The target is ribose 5-phosphate isomerase A from Sulfolobaceae.

Target sequence: MDPKEVVARFIVDKLKEHKLIGLGTGKTVKKLIEVLSEEGLLKEKIFVASSIDTELEISKREGIVITLYSGLRPQVYIDSFDFVTSDKIMIKGGGAALLREKMLYTFSKEKVFIGEELKLKDLKEYSVPVEVVPVGVAYVISALKERGYEAKIREGNGKIGPIISDNGNIILDVIVKRENLCDFERLVKEIPAIIESGIFCKKDYEIYLANENGRISIL

Starting binder sequence: MEEISDEVFDALVKINNIFRKAKPGDFEKFIEIVEKQEDEITLRIILSAADLQFRFLARKKQLGEITPEEQETLDMFGKLIGYAVERLSEL

This is the structural model for those sequences.
């Protein structure tokens, strides 16, 4: 039983009253788009996506997509995550879409996250994505190091050079101890050239987890 | 809180379909429509649809798959976005 499909089918049943939906990025969201299309719902709704990948997935199935230029606020934002802690802190940004993910999360009325149960992990430390304006990257790495954080520029898979986000920016992967996650979320706002991090600490969201046995749990 | 009316939904579908099929020669007309447009919601719909097509073509260019006509279309959507943003600032 595919947990991504289980949670995707579960959340589709909850969307019948929603017309303007924010969608995140990644394999779980792609599965959700597939299920919406199979059930004939994709064309009945309008979507705002966190990445060009998701915009393309919706558009190739003839779904209605608007961009952030519309300024319209989704009724619900639905996305997945890389990790979630048992006390509901999320880490996102493995797909390099964290800025638009946090924008849609921030400006959407309801905030719903779906994922596989195995992503519920209480680790001693996490690799946290941080989006940085390229011209400032050396200063940012230095400023983080002065504060005790080790940062690495994320490289392209099989390609030379850094990954570039949809916004034209570099992604740093920063090792952050569990107890420092929410302090780090605040710290990155103090350093020029850092745009955003992949940490979500407000806990103002619903989280649904699926396992291989077809069970859905709520964190 | 902005809700999607049936009129806005229909406009989104229509404009997105027009832009999906757009060719370089269509853009003088599109620019004239934008320059005379007085409705903010219509301008935001136009801007959203143009941005979507621009970003699809830009990605195709990044992958090395763009044709000369598509390159010209990409450039024209970039111009149309500029006109739409400027017109919005005037309202």

Every structure and effect described here comes from a computer model's assessment of the interface, not from measurement.

The first mutant carries Glu2Val. In the starting design, which is the initial incumbent, Glu2 lies in the binder's N-terminal loop and has no stable contact with the target. The mutant performs about the same in silico and is not retained. Val2 reaches target Leu72, while binder Arg59 loses its contact with target Leu56, so a small gain may be offset by a small loss.

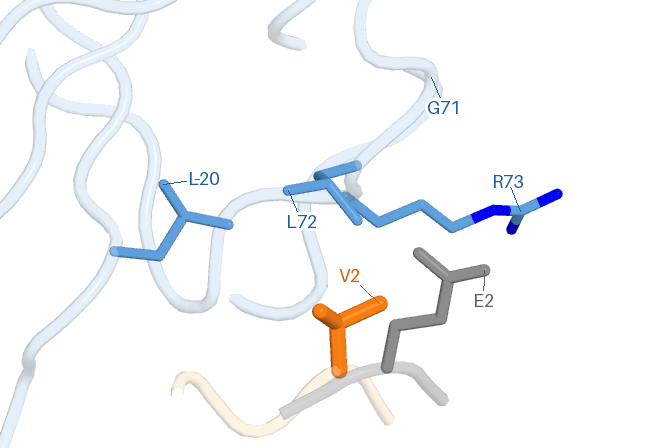
Glu2Val near target Leu20, Gly71, Leu72 and Arg73, with the old side chain gray, the new one orange and the target residues blue. Each close-up shows one of several predicted models, with close polar atoms joined by dashes; some don't hold up in repeat predictions, and the text doesn't count them.

Ser48Thr alters a helix 3 residue that hydrogen-bonds to the backbone of target Thr67 and rests against target Ser70. The modelled interface deteriorates sharply, and the binder can no longer be placed reliably. Threonine keeps the hydroxyl but adds a methyl group, which probably crowds this close approach or turns the hydroxyl away from its partner. Ser48 stays.

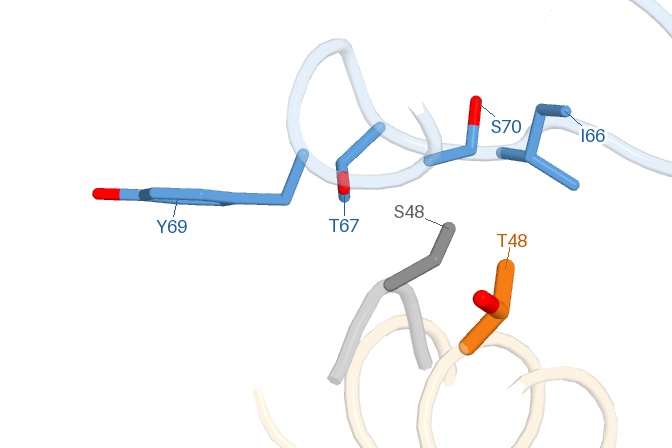
Ser48Thr with target Ile66, Thr67, Tyr69 and Ser70.

Glu2Ala shortens the loop glutamate that has no lasting partner on the target. Predicted binding is essentially unchanged, and the incumbent stands. Ala2 finds no partner either, although binder Phe9 picks up contacts with target Glu44 and Lys45. The charge at position 2 seems to matter little in this design.

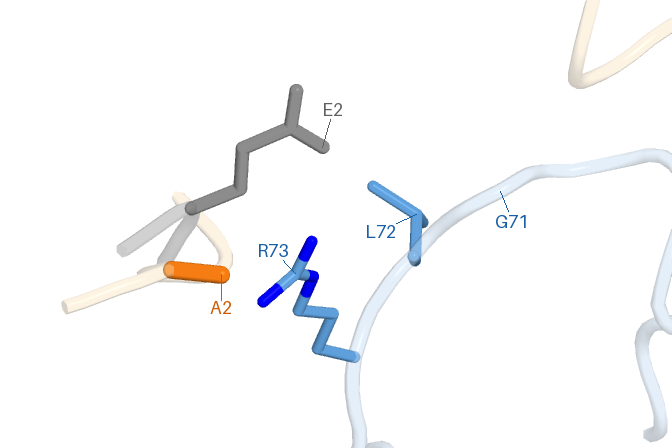
Glu2Ala with target Gly71, Leu72 and Arg73.

In helix 3, Leu52Ala replaces a side chain that lies against target Glu55, Val65 and Thr67. This mutant is a poorer predicted binder and is set aside. Its position on the target is uncertain, but alanine presumably cannot cover the nonpolar surface that leucine buries.

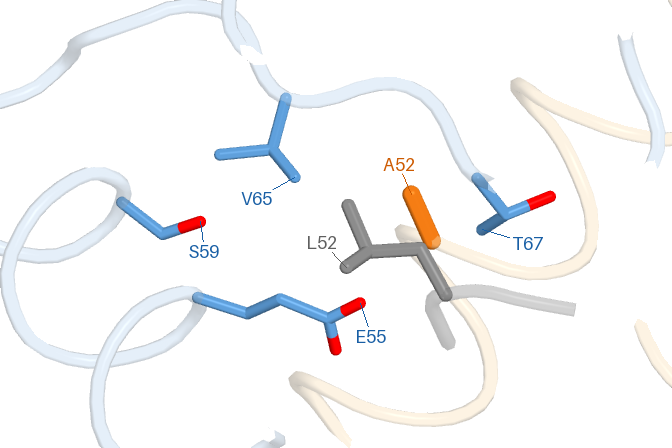
Leu52Ala among target Glu55, Ser59, Val65 and Thr67.

Met1Phe+Glu2Asp+Phe9Ile changes two loop residues without persistent target contacts, together with Phe9 in helix 1, which touches target Ile46 and Ile64. The combination underperforms in silico and is dropped. No dependable complex emerges. Loss of the aromatic ring is a plausible cause, since only Phe9 has contacts to lose, but this mutant cannot separate the three mutations.

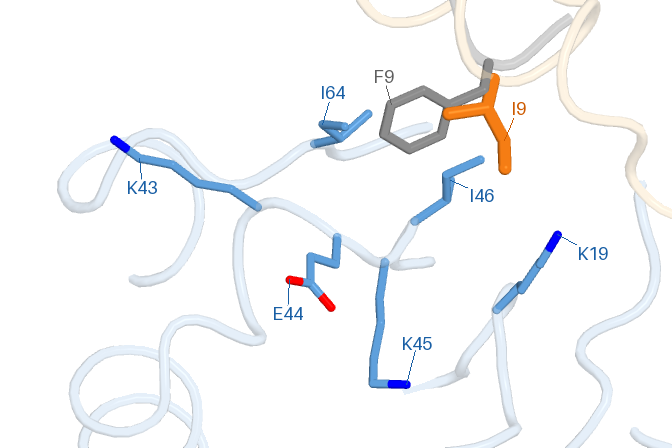
The Phe9Ile mutation with target Lys19, Lys43, Glu44, Lys45, Ile46 and Ile64.

Leu52Lys puts a positive charge where the binder's leucine meets target Glu55, Val65 and Thr67. The result is a much poorer predicted binder with no well-defined placement, so leucine remains. Although lysine could in principle pair with Glu55, the cost of burying its charge beside Val65 probably dominates. Taken with the alanine mutant, this suggests that the position needs both bulk and hydrophobicity.

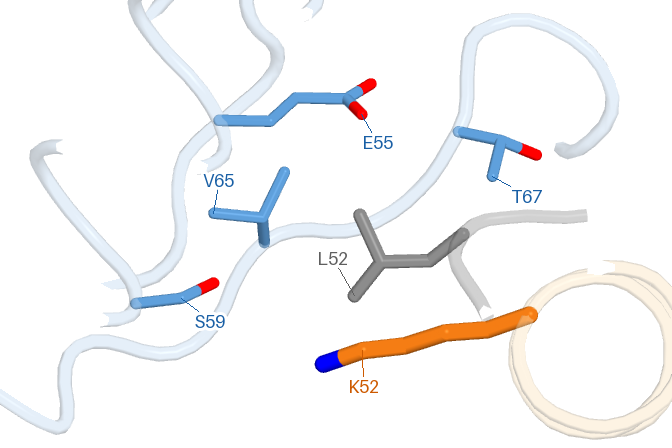
Leu52Lys among target Glu55, Ser59, Val65 and Thr67.

Asn16Phe enlarges a helix 1 residue that only grazes target Val65. The mutant underperforms by a wide margin in silico and is discarded. There is no trustworthy complex to inspect, but the ring may be too large for the space available. A light contact need not signal a cavity waiting to be filled.

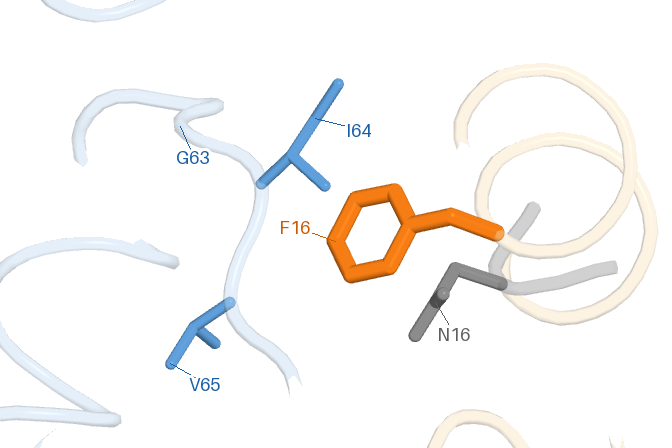
Asn16Phe beside target Gly63, Ile64 and Val65.

Phe9Ile now appears alone, replacing the ring that sits against target Ile46 and Ile64. The modelled interface deteriorates severely, leaving the binding mode unresolved, and the incumbent is kept. This mutation is therefore sufficient to do harm, and it may account for the earlier triple mutant's milder decline. Isoleucine is hydrophobic too, but its shorter, β-branched shape probably cannot match the reach of a flat ring.

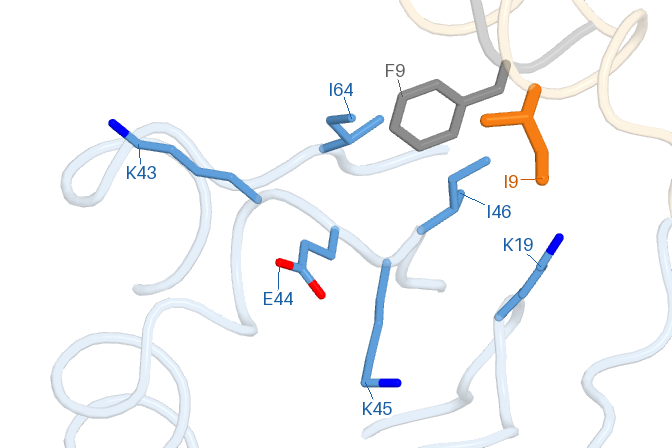
Phe9Ile with target Lys19, Lys43, Glu44, Lys45, Ile46 and Ile64.

Phe9Ala+Leu12Asn+Arg55Pro involves two binder helices. In helix 1, Phe9 touches target Ile46 and Ile64, and Leu12 touches target Ile46 and Ile66. In helix 3, Arg55 lies against target Ile52 and forms salt bridges with target Glu55 and Asp166, close to the like charge of target Arg100. The mutant is a far poorer predicted binder, cannot be positioned with confidence and is rejected. Alanine and asparagine remove nonpolar surface, and proline tends to break a helix, so any of the three could contribute.

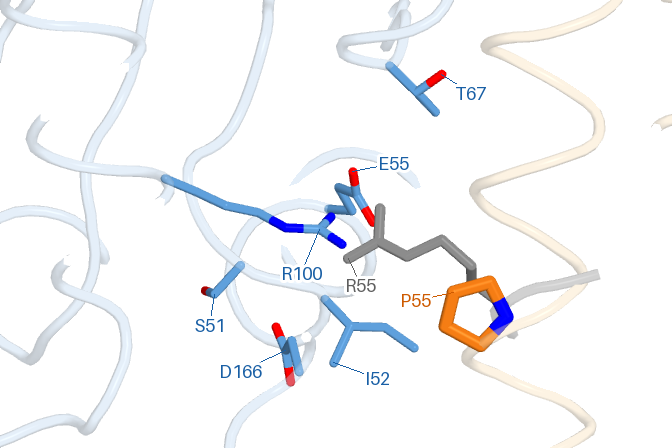
Arg55Pro, with the mutant laid onto the earlier design's pose, near target Ile52, Glu55, Arg100 and Asp166.

Phe9Tyr+Ile45Leu+Val85Lys adds a hydroxyl to the ring that contacts target Ile46 and Ile64. It also changes Ile45 in helix 3 and Val85 in helix 4, neither of which consistently touches the target. This mutant outperforms the starting design in silico and becomes the incumbent. Lys85 lies along target Tyr69 and hydrogen-bonds to it, Tyr9 retains target Ile46 but not Ile64, and Leu45 has no steady partner. Elsewhere, binder Ile4 gains target Leu72 and binder Arg59 loses target Leu56. The new link from helix 4 is an attractive explanation, though no mutant isolates it.

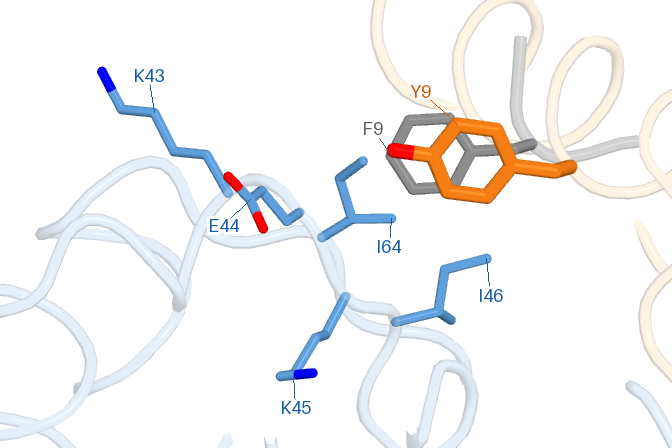
The Phe9Tyr mutation with target Lys43, Glu44, Lys45, Ile46 and Ile64.

Arg55His is made in this new incumbent, where the arginine touches target Ile52, pairs with target Glu55 and sits near target Arg100. The modelled interface deteriorates greatly, with no convincing arrangement of the two chains, and Arg55 is retained. Histidine is shorter and mostly uncharged, so this particular design may depend on the salt bridge to hold helix 3 in place.

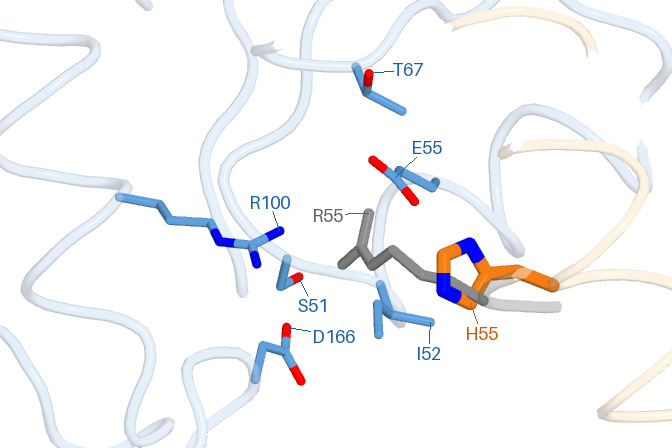
Arg55His with target Ser51, Ile52, Glu55, Thr67, Arg100 and Asp166.

One residue further along helix 3, Phe56Leu exchanges a ring that spans target Ile52, Glu55, Leu56 and Ser59 for an aliphatic side chain. The mutant is a far better predicted binder and takes over as incumbent. The new leucine touches only target Leu56 and Ser59, but contacts appear elsewhere: binder Tyr9 hydrogen-bonds to the backbone of target Glu44, binder Asn16 meets target Ile64, and binder Ser48 meets target Tyr69. Binder Ile4 gives up target Leu72. The smaller side chain probably lets the whole binder settle more favorably, even though it touches less of the target itself.

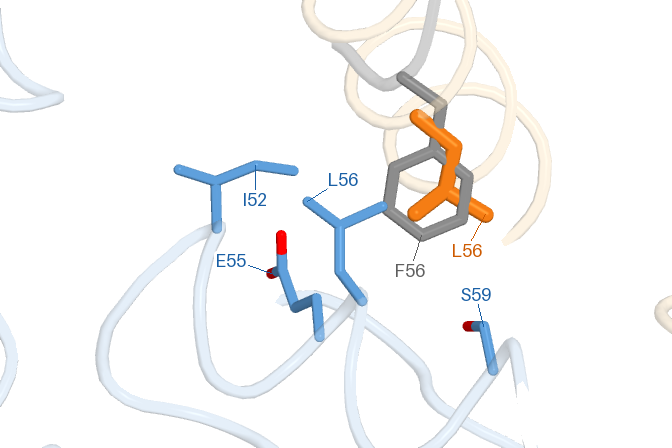
Phe56Leu facing target Ile52, Glu55, Leu56 and Ser59.

Glu2Val is then tested again, with the loop glutamate still lacking a regular target contact. The modelled interface improves, and the mutation is carried forward. Val2 rests on target Leu72 and now also forms a backbone-to-backbone hydrogen bond with target Arg73. Binder Met1 reaches target Phe107, and binder Glu3 forms a salt bridge with target Arg73 and touches target Lys109, although binder Arg55 loses target Ile52. The intervening mutations may have positioned the loop so that a previously neutral valine can anchor it.

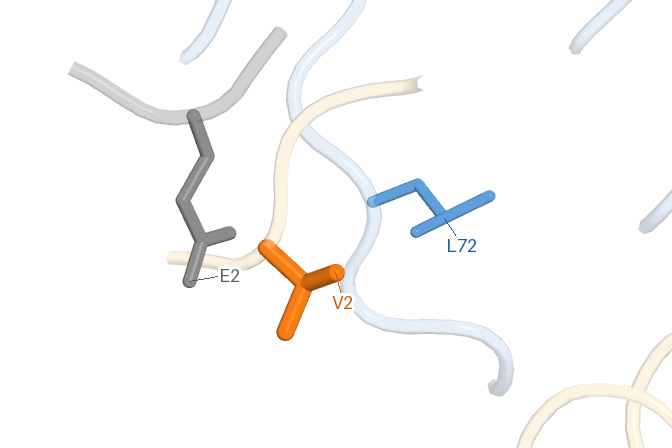
Glu2Val beside target Leu72, with the old binder laid onto the new pose.

Arg44Leu+Asp51Lys+Leu56Lys falls entirely within helix 3. Binder Arg44 touches target Ser70; binder Asp51 hydrogen-bonds to target Thr67 and lies against it and target Tyr69; and binder Leu56 now contacts target Glu55, Leu56 and Ser59. The mutant underperforms heavily in silico, yields no credible complex and is not kept. Reversing the charge at position 51 may disrupt its hydrogen bond, and lysine at position 56 may suit the partly nonpolar patch poorly, but the individual effects are unknown.

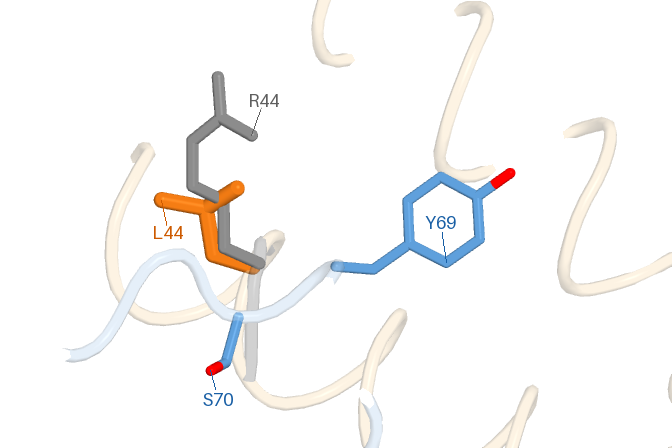
Arg44Leu near target Tyr69 and Ser70, with the mutant laid onto the earlier design's pose.

Asn16Ser+Arg55His+Thr73Ile spans three helices. Asn16 touches target Ile64, Arg55 forms salt bridges with target Glu55 and Asp166 near target Arg100, and Thr73 in helix 4 has no sustained target contact. The mutant is roughly level with the incumbent in silico and does not replace it. Ser16 keeps target Ile64, His55 contacts target Ile52 and Glu55 and hydrogen-bonds to the latter, and Ile73 gains no partner. Binder Ser48 adds a backbone hydrogen bond with target Thr67, which binder Leu52 no longer touches. Histidine is thus tolerated here despite its earlier cost. The improved interface may rely less on arginine, or the accompanying mutations may compensate.

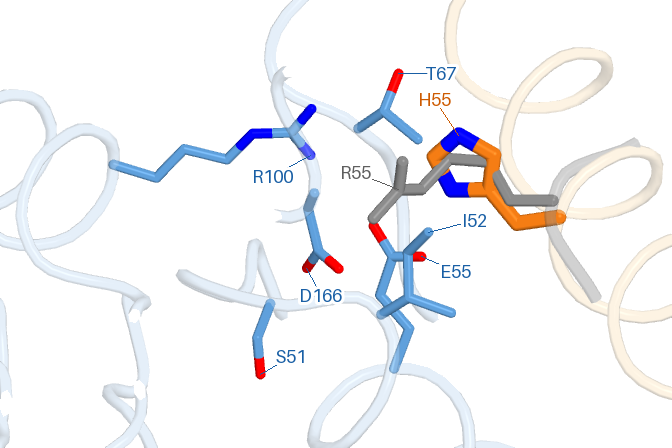
The Arg55His mutation with target Ser51, Ile52, Glu55, Thr67, Arg100 and Asp166.

Leu56Phe returns a ring to the binder position where leucine touches target Glu55, Leu56 and Ser59. The mutant is a much poorer predicted binder, so leucine stays. Phe56 keeps those partners and adds target Ile52, which binder Arg55 also regains, and binder Ser48 hydrogen-bonds to the backbone of target Thr67. However, binder Tyr9, Asn16 and Leu45 lose their packing against target Glu44, Ile64 and Leu72, respectively. This mirrors Phe56Leu and supports the inference that the ring gains local contacts at the expense of the wider fit.

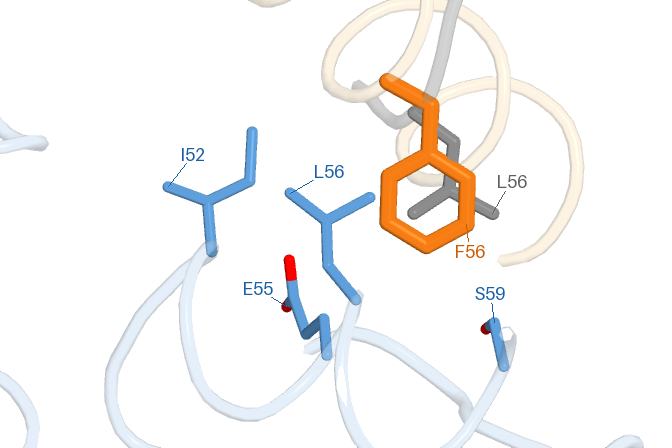
Leu56Phe facing target Ile52, Glu55, Leu56 and Ser59.

The best design of the series carries Glu2Val+Phe9Tyr+Ile45Leu+Phe56Leu+Val85Lys. It far outperforms the starting design in silico, and its interface is predicted with confidence.

Final binder sequence: MVEISDEVYDALVKINNIFRKAKPGDFEKFIEIVEKQEDEITLRLILSAADLQFRLLARKKQLGEITPEEQETLDMFGKLIGYAKERLSEL

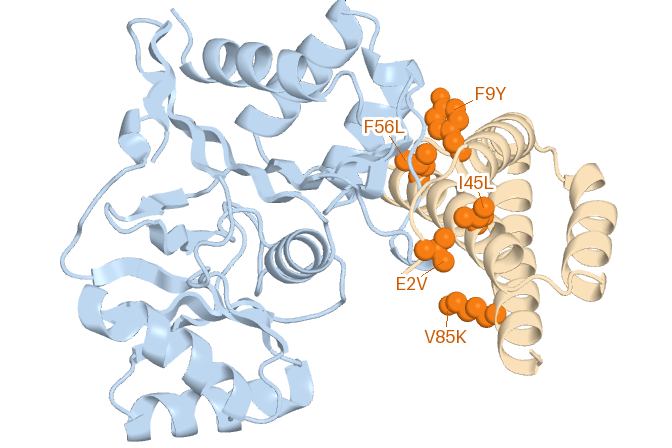
The whole final complex, with the target pale blue, the binder pale orange and the side chains that differ from the start shown as orange spheres.

For this target, the predictions favor a binder whose helix 3 combines close fit with polar pairing. They prefer a small serine at position 48 beside target Tyr69 and Ser70, a hydrophobic leucine at 52 over target Val65, and leucine rather than phenylalanine at 56 against target Leu56 and Ser59. Around these, binder Asp51 hydrogen-bonds to target Thr67, binder Arg55 pairs with target Glu55 and Asp166, and binder Arg59 pairs with target Asp53, although only position 55 among these is tested alone.

In helix 1, the predictions favor an aromatic residue at position 9, which joins binder Leu12 and Val13 in covering target Ile46, Ile64 and Ile66, and a compact polar residue at 16. At the edges, binder Val2 against target Leu72 helps in the improved background, and binder Lys85 against target Tyr69 belongs to a favorable combination. The predictions argue against β-branching at binder positions 9 and 48, phenylalanine at 16 and 56, and alanine or lysine at 52. Replacing Arg55 is a risk that appears to depend on the rest of the design.